Designing a minibinder against an AbiEii/AbiGii family toxin

The target is a nucleotidyl transferase of the AbiEii/AbiGii toxin family, from Actinomyces.

Target sequence: MRAIAQELTSRTGDAFVLKGGTALLLAYDLPRFSIDLNFDGRSPSIDLTDSIQAGAAAAQLPVHSLRDAKHTPTVHRHMLHHRDDVMRSLKIEVSYRQAQQIDEDDVTTINGIRTYRLEKLASLKIDALVNRTKAHDIFDTSFLLHRYPEAISDDDLTRIDQLIDLIGLNDLEAIMQDDDILNRFDLTHIAVNLVENVLRMRREQGGG

Starting binder: SKLQELKLAFLDEFNEKIQGAETVEEARRLLEANEEALYDAVKELRREDDDIDDDDVLEVRERYQEAAYFLYGDFRMVKN

Co-folded model of the target and the binder:
Amino acid sequence: MRAIAQELTSRTGDAFVLKGGTALLLAYDLPRFSIDLNFDGRSPSIDLTDSIQAGAAAAQLPVHSLRDAKHTPTVHRHMLHHRDDVMRSLKIEVSYRQAQQIDEDDVTTINGIRTYRLEKLASLKIDALVNRTKAHDIFDTSFLLHRYPEAISDDDLTRIDQLIDLIGLNDLEAIMQDDDILNRFDLTHIAVNLVENVLRMRREQGGG
Amino acid sequence: SKLQELKLAFLDEFNEKIQGAETVEEARRLLEANEEALYDAVKELRREDDDIDDDDVLEVRERYQEAAYFLYGDFRMVKN
Repeated sequence: MRAIAQELTSRTGDAFVLKGGTALLLAYDLPRFSIDLNFDGRSPSIDLTDSIQAGAAAAQLPVHSLRDAKHTPTVHRHMLHHRDDVMRSLKIEVSYRQAQQIDEDDVTTINGIRTYRLEKLASLKIDALVNRTKAHDIFDTSFLLHRYPEAISDDDLTRIDQLIDLIGLNDLEAIMQDDDILNRFDLTHIAVNLVENVLRMRREQGGG
Repeated sequence: SKLQELKLAFLDEFNEKIQGAETVEEARRLLEANEEALYDAVKELRREDDDIDDDDVLEVRERYQEAAYFLYGDFRMVKN
């Protein structure tokens, strides 16, 4: 994954920006795993095939097949299989829906990878939390507040606080308990951690 | 199903192993190694049970990966 994202950056200039969970992992070392590379792209005319193969070669990853799985005006998808095994596959997907809306002020290069700044990725994650409030969003937001509180804008902190006021800690805990994995491994306490981090950050914002 | 049992067994083993990890680098190695071991076990199960199709396997992979990252993420939050 990393070598492919680095080769795309080095070969294509400003054409692509890494986003989503893999951006959080590869650029900011957040505790998320993703098997998918997701980019926003500026131009659907740029062929990624050579860059993907170069990245696989740099990582010493055998290429069993590289398929053009989707090719529409707004989405290009490549599937890389490094063995004859469906589980050992990587999806490389580019969305062109935002091509005219990529703001270079939101973009940075980290470890040779063009990606959105952490502040932008955090804002997108908080949008997801407040609009759908799923266990995964609660978990990810709790880690962002714990590890990178400086990436959270004052407006976004207020939005999280308003969500907590609206639905309450008990409902956040119930959402976490409905996830059979979080419950099985006793991880539902992350909802409490989210609320505690918000309270701490609000005190620091207001001087006490 | 045998796939679901395999998924949970590998998640239980990863949870046990990561509790003993002392560094983030050790935990990352455990995450990667345990995932690779699951893939090999699923491949062997498919050789014995040809009712298991690609969609079944991909769903188990997705669910395993999400769950393993909850465990790894909790370790990162505690150990940083």

Every structure and every effect on binding described here is a computer prediction, not a measurement.

What do D40->E, D56->E and D74->Y do to the starting binder, our first parent?

Prediction: The modelled interaction gets weaker, so the parent is kept. E40 preserves the salt bridge to target R88, and position 56 has no steady contact either way. Y74, on the binder's third helix, still hydrogen-bonds to target H189 and extends its packing to target I190. These contacts do not explain the loss.

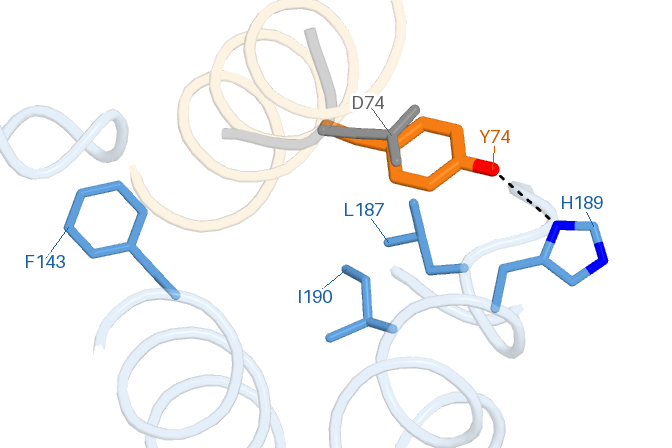
D74->Y near target L187, H189 and I190, with the old side chain gray, the new one orange and target residues blue. In every panel, a dashed line is a polar contact in that particular model; the text follows the consensus of the predictions, so the two can differ.

How does the parent respond to N15->Y, Q65->M and G73->V?

Prediction: Computed affinity falls, and the mutant is dropped. Y15 rests on target F185 as asparagine does, M65 adds target I35, and V73 presses against target P31, F139 and F143, a patch that glycine only grazes. Binder R76, however, loses its salt bridge to target D29, which may outweigh the added packing.

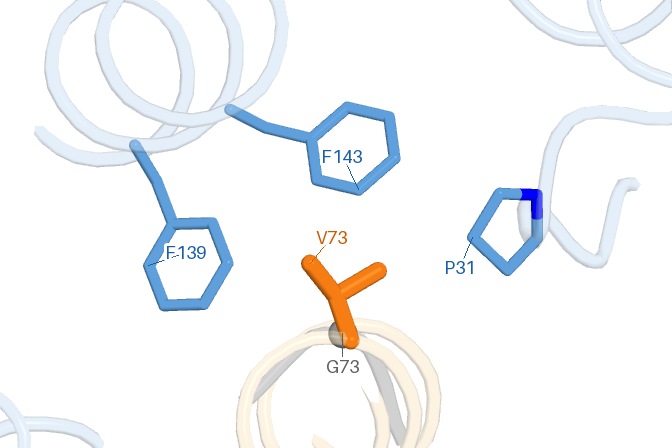
G73->V beside target P31, F139 and F143.

What follows from L8->M, Y39->K and R76->K?

Prediction: The modelled interface deteriorates sharply, and the parent stays. M8 gains target I181, but K39 puts a positive charge beside target R88, where the tyrosine packs. K76 lacks arginine's salt bridge to target D29, and binder D40 loses its bridge to target R88. Poorer charge pairing is a plausible cause.

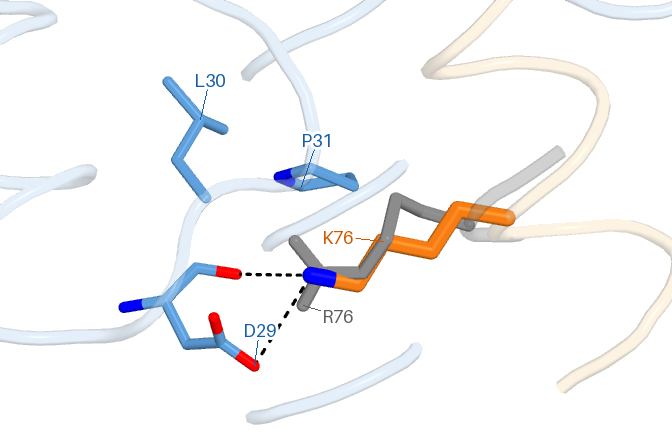
R76->K with target D29, L30 and P31.

What happens with N15->Y, K43->M and F70->I?

Prediction: The modelled interaction gets much stronger, and this mutant becomes the parent. On the second helix, M43 lies against target D85 and M87, whereas lysine has no lasting partner. On the third, I70 keeps target H136 and trades target F139, L182 and L187 for A135. Y15 stays on target F185, while binder R28 and L31 gain target F33. Nonpolar packing at 43 and a more compact residue at 70 may both help, but neither is tested alone.

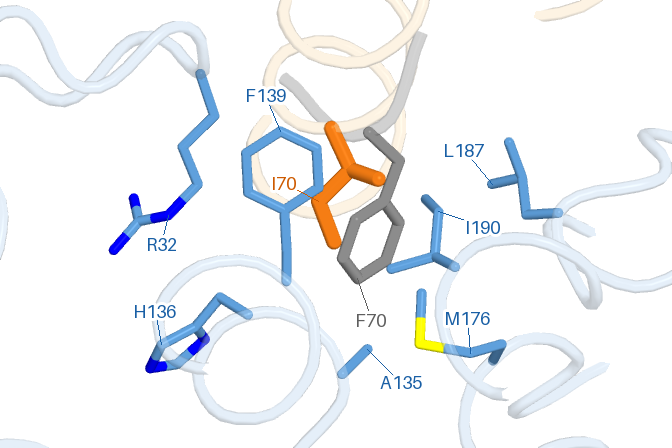
F70->I among target A135, H136, F139 and L187.

How does this parent fare with V57->W, G73->E and D74->Y?

Prediction: Expected affinity falls steeply, so none is kept. W57 adds a hydrogen bond to the backbone of target M87, but Y74 loses the one to target H189, and the binder shifts on the target. E73 sets a carboxylate against target F139 and F143, probably a poor environment for a charge.

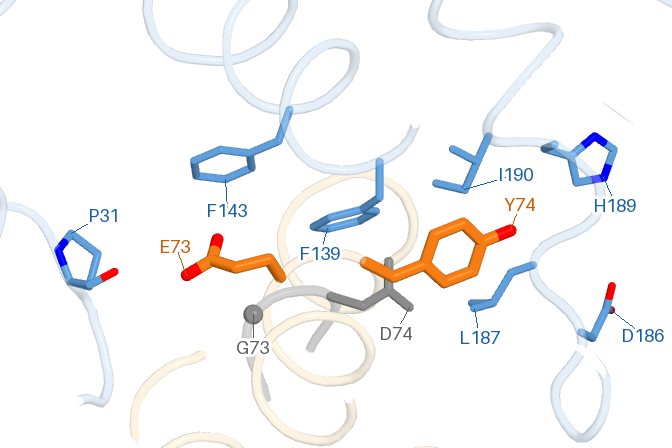
D74->Y and G73->E near target F139, F143, L187 and H189.

And if D74->Y comes with R63->Q and Y69->N?

Prediction: The modelled interface deteriorates, leaving the parent in place. Q63 gives up a salt bridge to target D179, and Y74 again lacks the hydrogen bond to target H189. N69 touches target F33 and bonds to its backbone, though a small amide may be a poor substitute for an aromatic ring there.

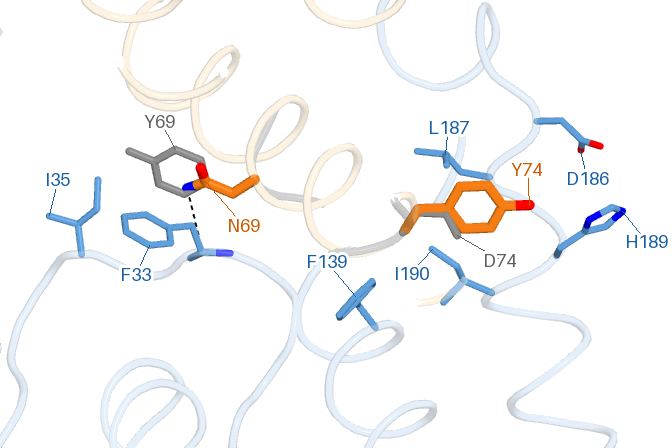
D74->Y and Y69->N with target F33, L187, H189 and I190.

What is the effect of Q4->R, K7->M and R63->E?

Prediction: Computed affinity rises, and all three mutations pass into a new parent. On the first helix, R4 forms a salt bridge with target D180, which glutamine hardly reaches. R4, M7 and E63 all lie against target I181, although position 63 loses its bridge to target D179. Binder E66 also gains a hydrogen bond to target H136. The new charge pair may contribute, as may replacing lysine with methionine beside a nonpolar residue.

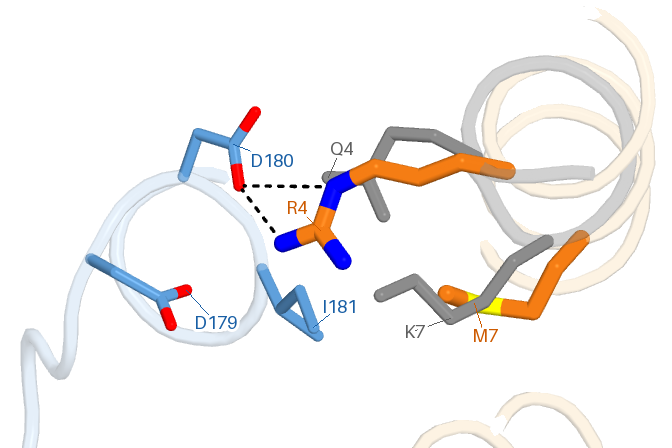
Q4->R and K7->M beside target D179, D180 and I181.

Where do E36->A, Y69->H and R76->N lead?

Prediction: The modelled interaction weakens, and the parent is retained. A36 keeps a backbone hydrogen bond to target R88 but cannot form the salt bridge. H69 loses target I35, and N76 loses the bridge to target D29. Both find new hydrogen bonds to the target backbone, which apparently do not compensate.

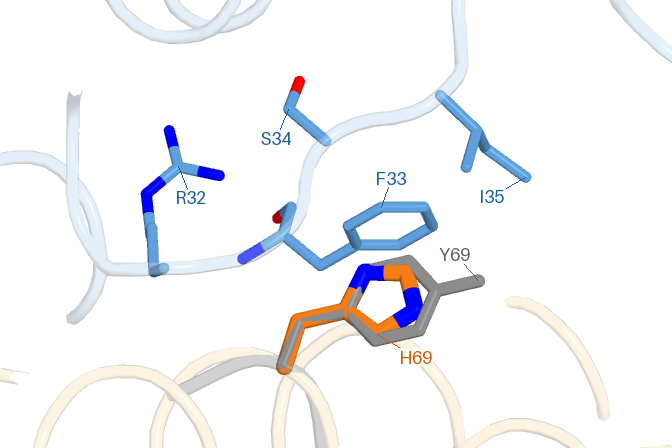
Y69->H alongside target R32, F33, S34 and I35.

What about I70->L, Y72->D and D74->N?

Prediction: Expected affinity falls, and the mutant is set aside. L70 exchanges target R32 for F139 and L182, D72 replaces packing on target F33 with a bond to its backbone, and N74 still bonds to target H189. The cost may lie partly elsewhere, as binder E66 loses its hydrogen bond to target H136 and binder R76 its bridge to target D29.

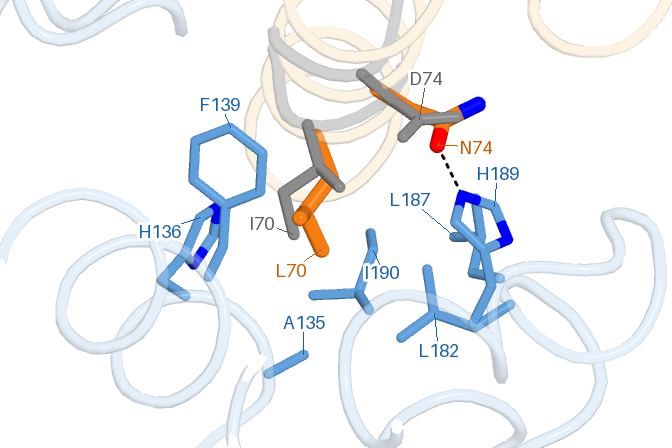
I70->L and D74->N with target H136, F139, L182 and H189.

How do M7->V, D12->E and E66->Y compare with the parent?

Prediction: The modelled interaction is far weaker, so the parent stands. The shorter V7 no longer reaches target I181, and binder R4 also loses that residue. E12 maintains the bridge to target R184, while Y66 moves its hydrogen bond from target H136 to D179. Thinner packing around target I181 could be part of the cause.

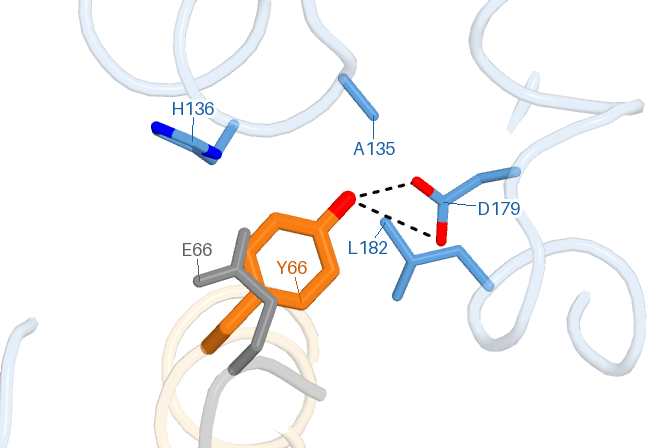
E66->Y near target H136, D179 and L182.

What comes of R46->Q, L58->S and Y69->L?

Prediction: Computed affinity drops a long way, and the mutations are discarded. Position 46 has little contact to lose, but S58 gives up packing on target V86. The binder sits differently, with L69 against target R88 instead of F33 and I35. This suggests that the larger side chains at 58 and 69 help seat the third helix.

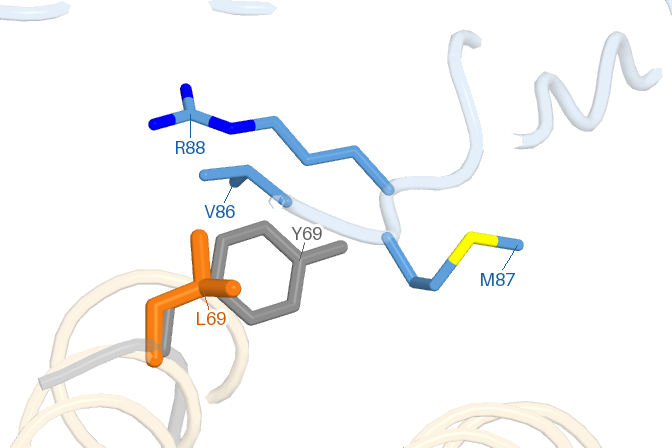
Y69->L near target V86, M87 and R88, with the old binder overlaid on the new pose.

What if the mutations are E36->M, Y39->I and D74->P?

Prediction: The modelled interface deteriorates badly, and the parent is unchanged. I39 still touches target M87 and R88, but M36 loses the salt bridge to the latter. P74 leaves target H189 and I190, and because proline lacks a backbone NH, it may also distort the helix.

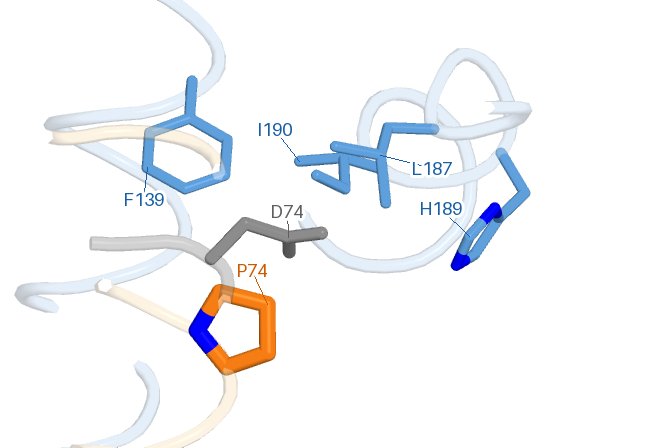
D74->P with target L187, H189 and I190.

Which way do L8->V, V57->A and I70->W move the design?

Prediction: Expected affinity falls sharply, so none carries forward. V8 loses target I181, and A57 only brushes target M87. The bulky W70 reaches target F139 and L182 in place of R32 and A135, and the hydrogen bond from binder E66 to target H136 disappears. Too little bulk at 8 and 57, or too much at 70, could be responsible.

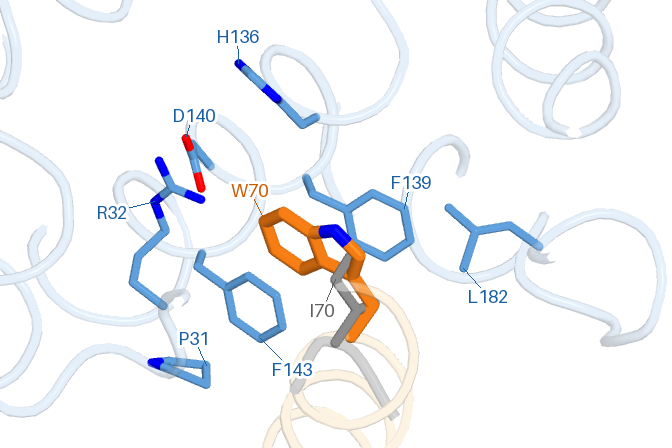
I70->W among target R32, H136, F139 and L182.

How does a mutant with L8->D, G73->F and R76->E fare?

Prediction: The modelled interaction gets much weaker, and the parent remains. D8 loses the nonpolar contact with target I181, while F73 covers target P31, F139 and F143. The reversed charge at 76 pairs with target R147 instead of D29. The new contacts seem unable to make up for those displaced.

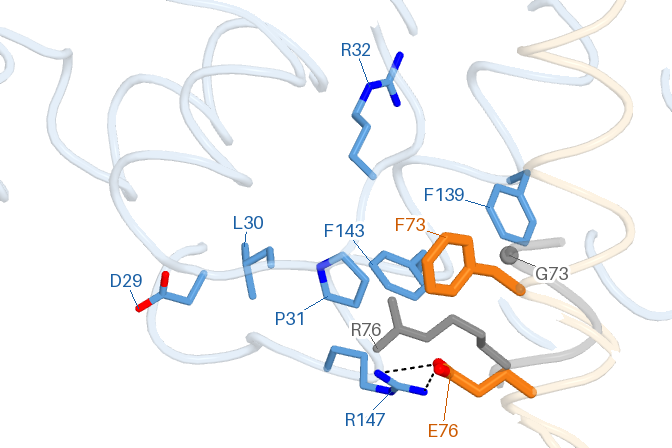
G73->F and R76->E with target D29, P31, F139, F143 and R147.

What do D40->L, E63->D and D74->S bring?

Prediction: Computed affinity falls, and the mutant is not adopted. L40 forfeits the salt bridge to target R88, and D63 stays on target I181. S74 keeps the hydrogen bond to target H189 but not the packing against that residue and target I190. Either loss could matter.

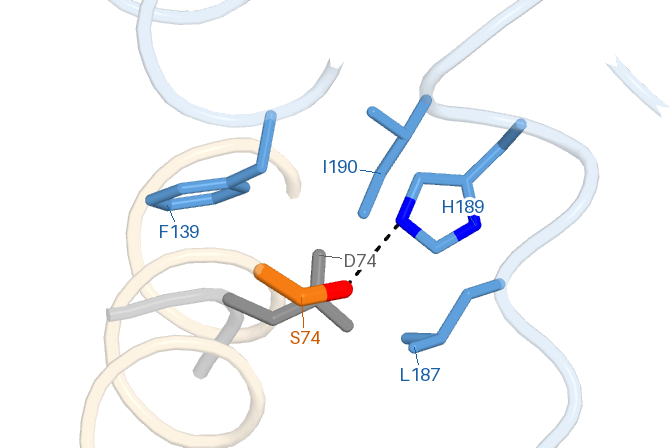
D74->S beside target L187, H189 and I190.

The best design overall carries Q4->R, K7->M, N15->Y, K43->M, R63->E and F70->I. Its interface is confidently modelled, and its predicted affinity is far above that of the start.

Final binder: SKLRELMLAFLDEFYEKIQGAETVEEARRLLEANEEALYDAVMELRREDDDIDDDDVLEVREEYQEAAYILYGDFRMVKN

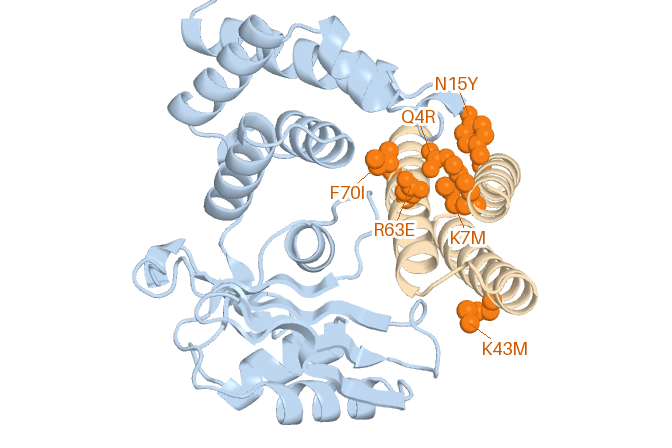
The final complex, with the target pale blue, the binder pale orange and the mutated side chains as orange spheres.

Since the mutations come in groups, preferences at single positions are inferences. The predictions favor nonpolar packing on several target patches: binder M7 and L8 on target I181, binder L11, Y15 and L71 on target F185, and binder Y39, M43, V57 and L58 around target V86 and M87. They also favor tyrosines at binder 69 and 72 against target F33, and isoleucine at binder 70 beside target A135 and H136.

Around this packing, the favored design matches charges, with binder R4 facing target D180, binder D12 facing target R184, binder E36 and D40 facing target R88, and binder R76 facing target D29. Binder R61, E66 and D74 supply hydrogen bonds to target S89, H136 and H189, respectively.

The predictions argue against breaking those charge pairs, placing a positive charge beside target R88, or shortening the binder's side chains at 7, 8, 57 and 58. Every mutant that replaces binder Y69, G73, D74 or R76 has lower predicted affinity than its parent, even when it gains new contacts.